Substitutions in a minibinder directed at ThiS

The target is the bacterial thiamine biosynthesis protein ThiS.

Target sequence: MIYLDDREIPWQEGLTVAAMLAGLADGHLYAVVKLDGRLVSRPHFSTTPIPDGARVRLIPMIAGG

Starting binder sequence: SNMTPRERREAIISGALTDYFVYALDRIQGARNRAELRRIFRGIMRAMRGFFRRYRKSPALRRVLRRMHGLIVAAFERTWPDLPD

This is the structural model for those sequences.
């Protein structure tokens, strides 16, 4: 399992930030995520593995909220 | 959609700020040594001061900028110890 904000989601070998975001309805809106305290930006989503047990925070950057 | 003209402008500006933020993070996290990182960070902080001044009257954009600032500083602090002089 990995921890995405307040929820748990399944982990599988080879899971990347890009693959995790692809499973979210609003995943395409995020330009940066925090992965175990490290910031990962969109150009690195597809090449950044998510380890089992990792904690991921979605970083909203949209005005009006 | 039902956005006001102000909200539309702020959404456009927020998108541009997000593009700059992605660029800034890549520059910080890709720095090869501390001298380079210092130069990069100084330039980014100068740009951030300009953004804060330009958008000071928008509570929404100030929130975006405060978040950007905190994350940029955190990226610098996380990167600095791992680099050679």
């Amino acid at each position: 399992m990995i921890y995405l904000d307040d929820r748990e989601i399944p982990w599988q070998e080879g899971l990347t930030v890009a693959a995790m975001l692809a499973g979210l309805a609003d995943g395409h809106l995020y330009a940066v995520v925090k992965l175990d305290g490290r910031l990962v930006s969109r150009p690195h989503f597809s090449t950044t593995p998510i380890p089992d047990g990792a904690r991921v925070r979605l970083i909203p950057m949209i005005a009006g909220g | 959609s039902n956005m006001t003209p102000r909200e539309r402008r702020e959404a456009i500006i927020s998108g541009a700020l997000t593009d700059y933020f992605v660029y800034a993070l890549d520059r910080i996290q890709g720095a090869r040594n501390r001298a380079e990182l210092r130069r990069i960070f100084r330039g980014i902080m100068r740009a951030m001061r300009g953004f804060f001044r330009r958008y000071r009257k928008s509570p929404a954009l100030r929130r975006v900028l405060r978040r950007m600032h905190g994350l940029i500083v955190a990226a610098f602090e996380r990167t600095w110890p791992d680099l050679p002089d």

All structures and binding effects described here are computed predictions, not experimental measurements.

Design 1. S14W is predicted to render the binder less potent at binding the target than the starting sequence, which remains the baseline. Ser14, in binder helix 1, hydrogen-bonds to the backbone of target Met61 and Ala63 and rests against Ile62 and Ala63. The variant cannot be placed reliably on the target, so its contacts are unknown, but an indole may be too bulky to substitute for serine beside this loop.

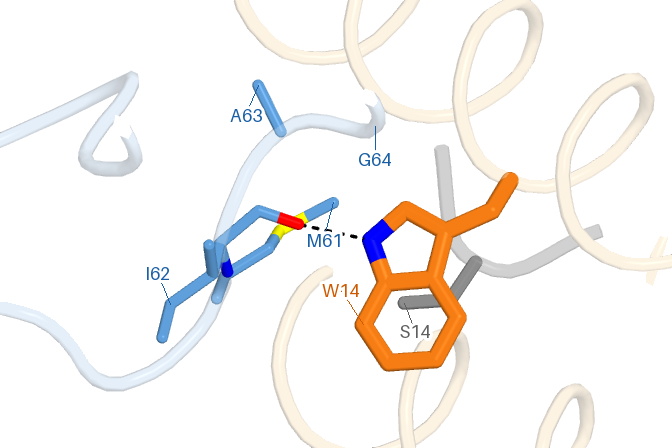
S14W beside target Met61, Ile62, Ala63 and Gly64, with the old side chain in gray, the new one in orange and target residues in blue. Dashes in these pictures mark polar contacts in a single prediction; the discussion ignores those that don't recur across predictions.

Design 2. Upon A60R, the complex is expected to form about as readily as with the baseline, which is retained. In binder helix 3, the packing of Ala60 against target Ala63 gives way to an arginine hydrogen bond with that residue's backbone. Binder Val64 also loses its contact with Ala63, so the polar gain may be offset by lost packing.

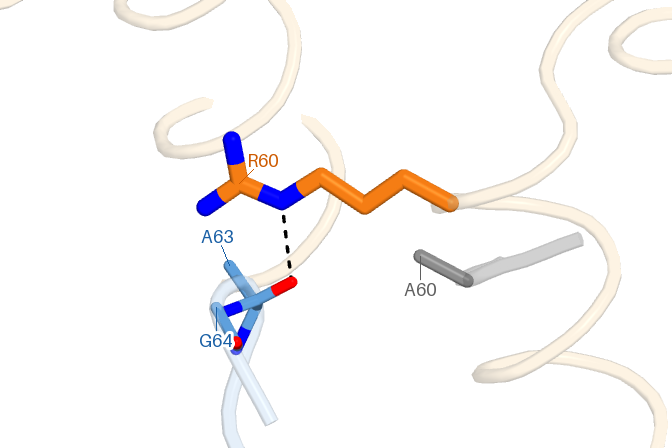
A60R with target Ala63 and Gly64.

Design 3. The modelled interaction of the A60G variant roughly keeps the strength of the baseline, and the substitution is not carried forward. Lacking a methyl group, Gly60 only grazes target Ala63, and binder Ser14 also stops packing against that residue. Since both glycine and arginine are tolerated, the alanine contact probably contributes little.

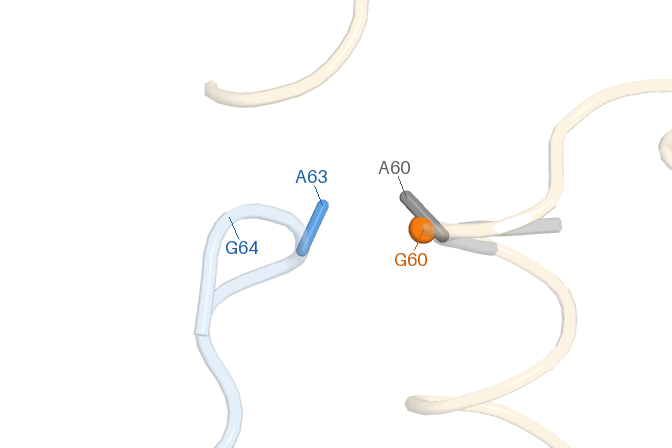
A60G with target Ala63 and Gly64.

Design 4. L61M lowers the predicted potency of the binder, and the baseline stands. Leu61, in binder helix 3, makes only marginal contact with target Ala63, and the methionine variant has no dependable bound arrangement. So slight a contact does not explain the loss, although leucine might help support the binder's own fold.

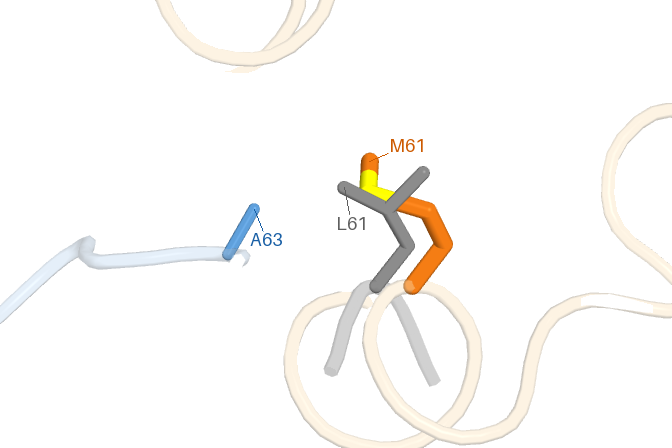
L61M with target Ala63.

Design 5. With R63M, the complex is predicted to form about as readily as before, leaving the baseline unchanged. Arg63 of binder helix 3 brushes target Gly64, whereas methionine makes no persistent target contact. The positive charge appears dispensable in this background.

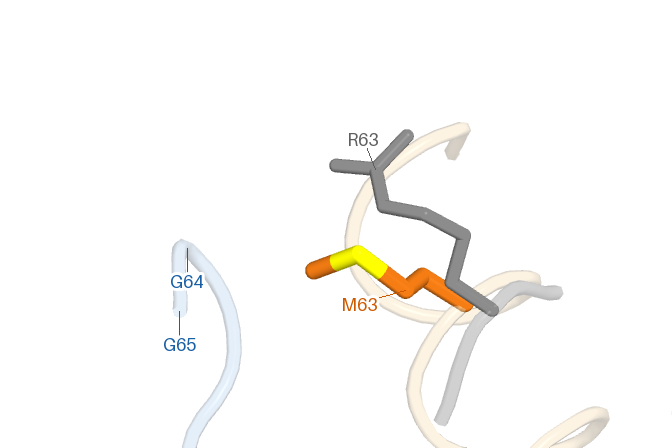
R63M with target Gly64 and Gly65.

Design 6. The computed interaction of the M68T variant is about as strong as that of the baseline, which is kept. Met68 in binder helix 3 packs against target Met61, which the shorter threonine hardly reaches. Binder Ser14 loses both backbone hydrogen bonds and its packing against target Ala63. In possible compensation, binder Thr18 gains contact with target Ile62, and binder Asp19 hydrogen-bonds to the backbone of target Gly64.

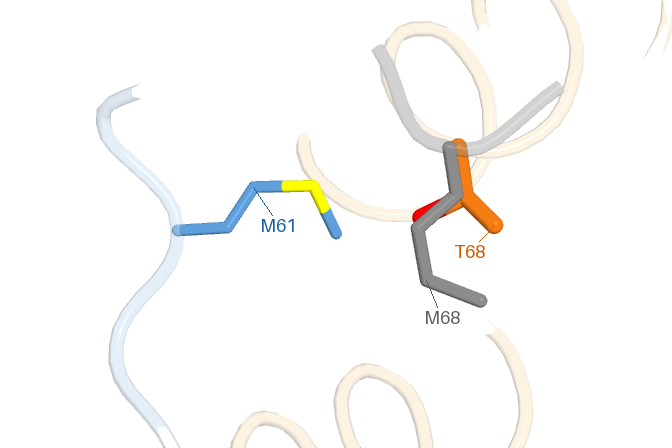
M68T with target Met61.

Design 7. L25F is predicted to make the binder less potent than the baseline and is set aside. Leu25, in binder helix 1, lies against the target strand residues Val32 and Leu39. No reliable binding geometry emerges with phenylalanine. Both side chains are hydrophobic, which suggests that the larger, rigid ring fits this patch poorly.

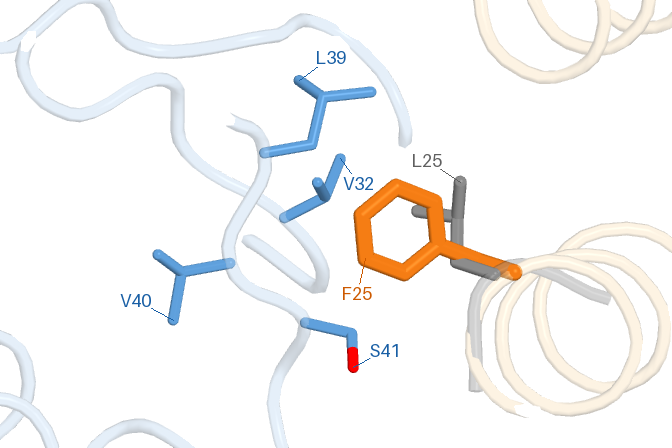
L25F with target Val32, Leu39, Val40 and Ser41.

Design 8. Upon R78Q, the complex is expected to form more readily, and this variant becomes the baseline. In binder helix 3, Gln78 preserves the arginine's hydrogen bond to the backbone of target Gly37 but not its packing against target Arg38. Binder Asp26 also loses its hydrogen bond to target Ser41. These losses do not explain the gain, which may come from removing a positive charge next to Arg38 while keeping a hydrogen-bond donor.

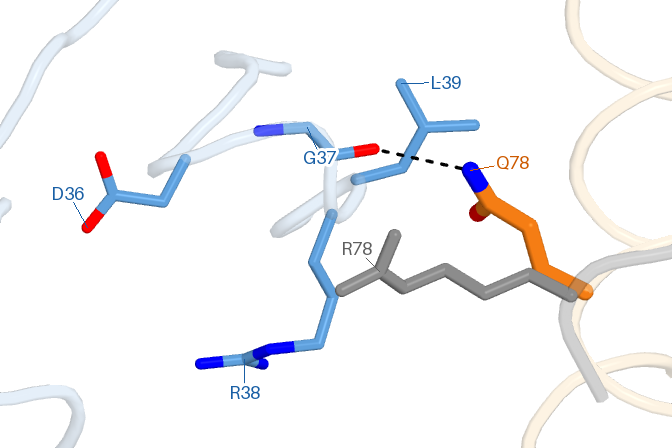
R78Q with target Asp36, Gly37, Arg38 and Leu39.

Design 9. The modelled interaction of the D26Q variant loses strength against the baseline, so aspartate stays. Asp26, in binder helix 1, hydrogen-bonds to His44 in a target helix, while glutamine only skims target Ser41, Pro43 and His44. The short, charged carboxylate is probably a better-placed partner for the histidine than the longer, neutral amide.

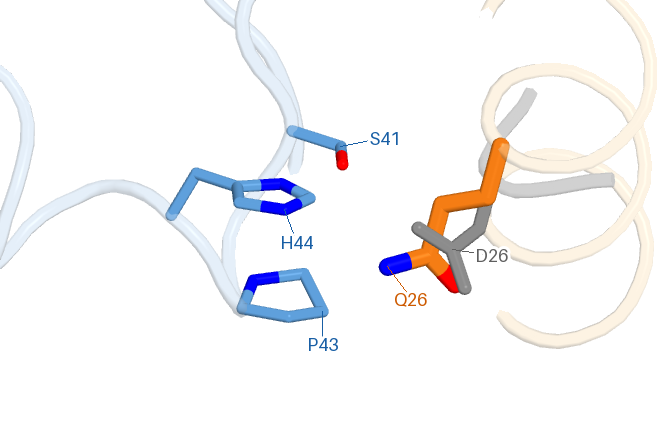
D26Q with target Ser41, Pro43 and His44.

Design 10. L25I leaves the binder's predicted potency essentially unchanged, and the baseline is retained. Leucine contacts target Val32 and Leu39, whereas isoleucine keeps only Leu39. Taken with L25F, this suggests that the site accepts a change in aliphatic branching more easily than an aromatic ring.

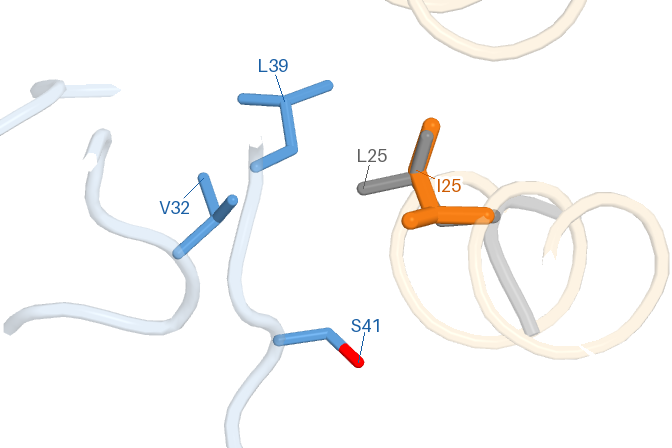
L25I with target Val32, Leu39 and Ser41.

Design 11. After M68V, the complex is computed to form about as readily as with the baseline, which again stands. Valine scarcely reaches target Met61, against which the methionine packs. The binder shifts on the target, and its Ser14 loses both backbone hydrogen bonds and its contact with target Ile62. As with M68T, neither a long side chain here nor those hydrogen bonds appear essential.

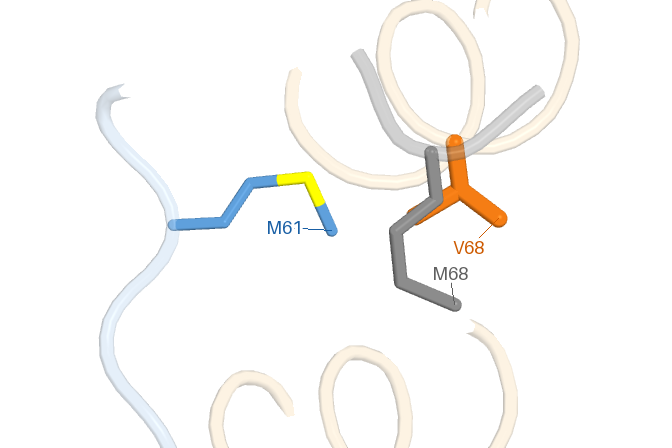
M68V with target Met61.

Design 12. The predicted interaction of the A74E variant gains strength over the baseline, and the substitution is carried forward with R78Q. Ala74, in binder helix 3, has no lasting contact with the target, but glutamate forms a salt bridge with Lys34 on a target strand. This charge pair plausibly outweighs the accompanying loss of packing between binder Arg67 and target Pro60.

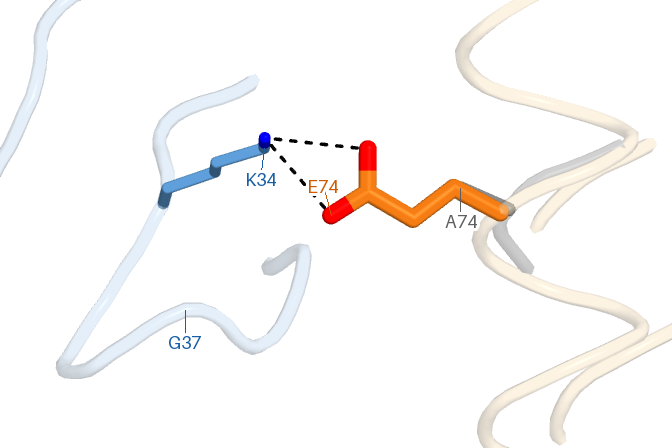
A74E with target Lys34 and Gly37.

Design 13. Q78L is expected to render the binder less potent than the baseline and is not kept. Gln78 hydrogen-bonds to the backbone of target Gly37, whereas leucine has no polar side-chain group and makes only glancing contact there. Loss of this bond, which both arginine and glutamine supply, is the likely cause.

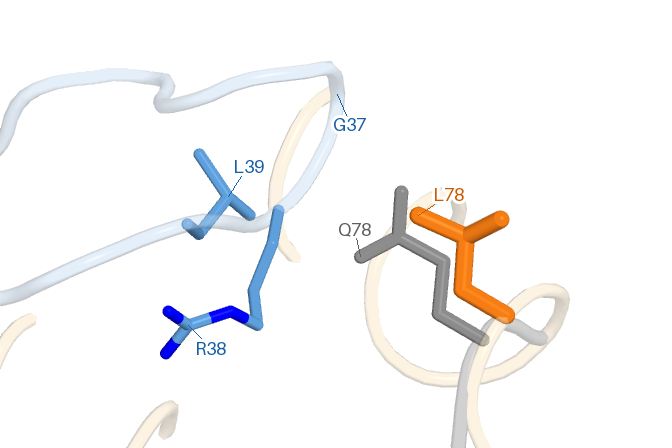
Q78L with target Gly37, Arg38 and Leu39.

Design 14. Upon S14W, now in the background of A74E and R78Q, the complex is predicted to form less readily, and the baseline holds. Tryptophan keeps a hydrogen bond to the backbone of target Met61 and packs against Met61 and Ile62, but gives up the serine's bond and packing with target Ala63. Binder Thr18 and Leu25 lose their packing against target Met61 and Leu39, respectively. Accommodating the indole thus seems to cost contacts further along helix 1.

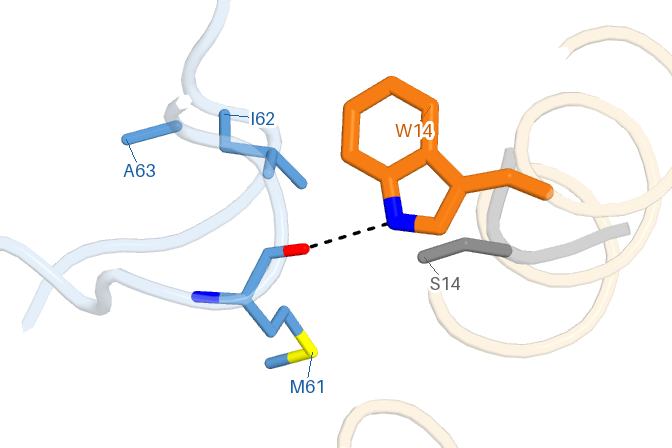
S14W with target Met61, Ile62 and Ala63.

Design 15. The interaction made by the variant combining F21L and L25I is modelled as stronger than that of the baseline, and both substitutions are carried forward. In binder helix 1, Leu21 retains the phenylalanine's contacts with target Val32 and Met61, while position 25 switches from target Leu39 to Val32. Binder Val22 gains packing against target Ala31, as does binder Glu74 against target Leu39. Binder Ser14 loses its bond and packing with target Ala63, and binder Met68 its packing with target Met61. The aliphatic pair may seat the helix better. L25I alone is neutral on an earlier baseline, but F21L is not examined alone, so the gain is attributed to the pair.

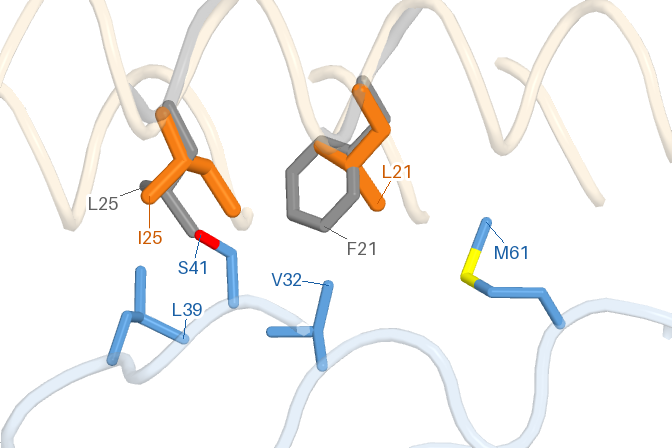
F21L and L25I with target Val32, Leu39, Ser41 and Met61.

Design 16. S14E makes the binder neither appreciably more nor less potent in the prediction, and the baseline is unchanged. Ser14 now only brushes target Met61 and Ile62, and glutamate finds no stable partner on the target. Binder Arg67 and Met68 regain packing against target Pro60 and Met61, respectively, without evident benefit. Serine probably has little left to contribute in this background.

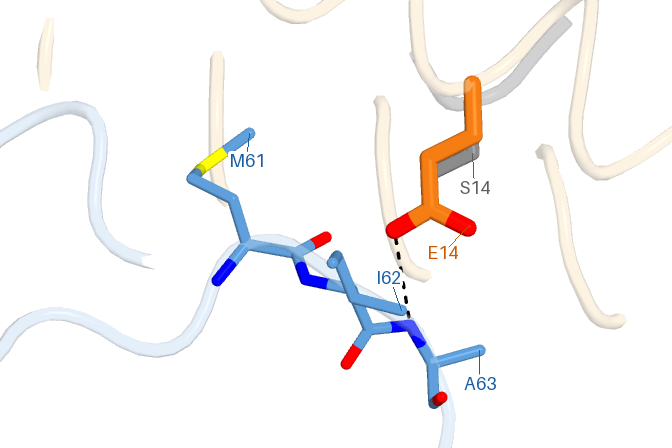
S14E with target Met61, Ile62 and Ala63.

Design 17. The computed interaction of the Q78I variant loses a great deal of strength against the baseline, so glutamine stays. In this baseline, Gln78 both hydrogen-bonds to the backbone of target Gly37 and lies against target Arg38. Isoleucine does neither and merely grazes Gly37, although binder Arg67 regains packing against target Pro60. As with leucine, the missing donor is a likely cause, and the lower helix propensity of a β-branched residue may add to the penalty.

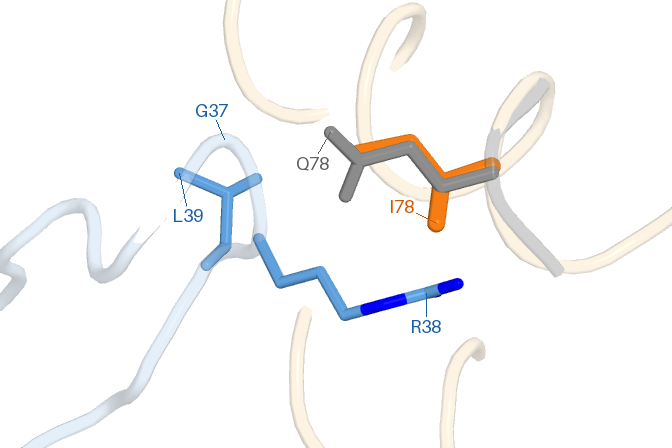
Q78I with target Gly37, Arg38 and Leu39.

The best design overall is design 15, which carries F21L, L25I, A74E and R78Q. It is predicted to bind far better than the starting binder, and its interface is modelled with confidence.

Final binder sequence: SNMTPRERREAIISGALTDYLVYAIDRIQGARNRAELRRIFRGIMRAMRGFFRRYRKSPALRRVLRRMHGLIVEAFEQTWPDLPD

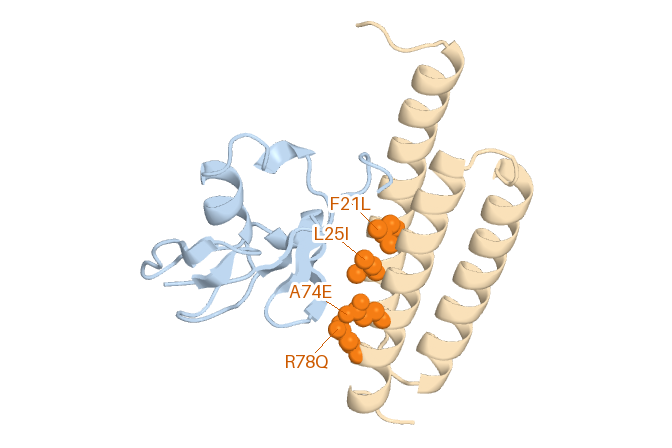
The final complex, with the target in pale blue, the binder in pale orange and the side chains that differ from the start as orange spheres.

The predictions favor a binder that covers the hydrophobic surface around ThiS Val32 and Met61 and surrounds it with matched polar groups. On binder helix 1, Thr18, Leu21, Val22 and Ile25 together pack against target Met61, Val32, Ala31 and Pro43, with medium-sized aliphatic side chains preferred as a pair at positions 21 and 25. Binder Asp26 supplies a short carboxylate for target His44, and binder Gln29 an amide for the backbone of target Leu39.

On binder helix 3, the predictions favor glutamate at position 74, opposite target Lys34, and a neutral hydrogen-bond donor, glutamine, at position 78, beside target Gly37 and Arg38. Binder Arg63 and Arg67 bond to the target backbone at Gly64 and Pro60, binder Leu71 packs against target Ile59, and binder Asp82 forms a salt bridge with target Arg38. Of these four, only Arg63 is varied, with little effect in the starting background.

Binder positions 60 and 68 tolerate the replacements examined, and position 14 accepts glutamate in the final background. The predictions disfavor tryptophan at 14, phenylalanine at 25, glutamine at 26, methionine at 61 and branched hydrophobic side chains at 78, above all isoleucine.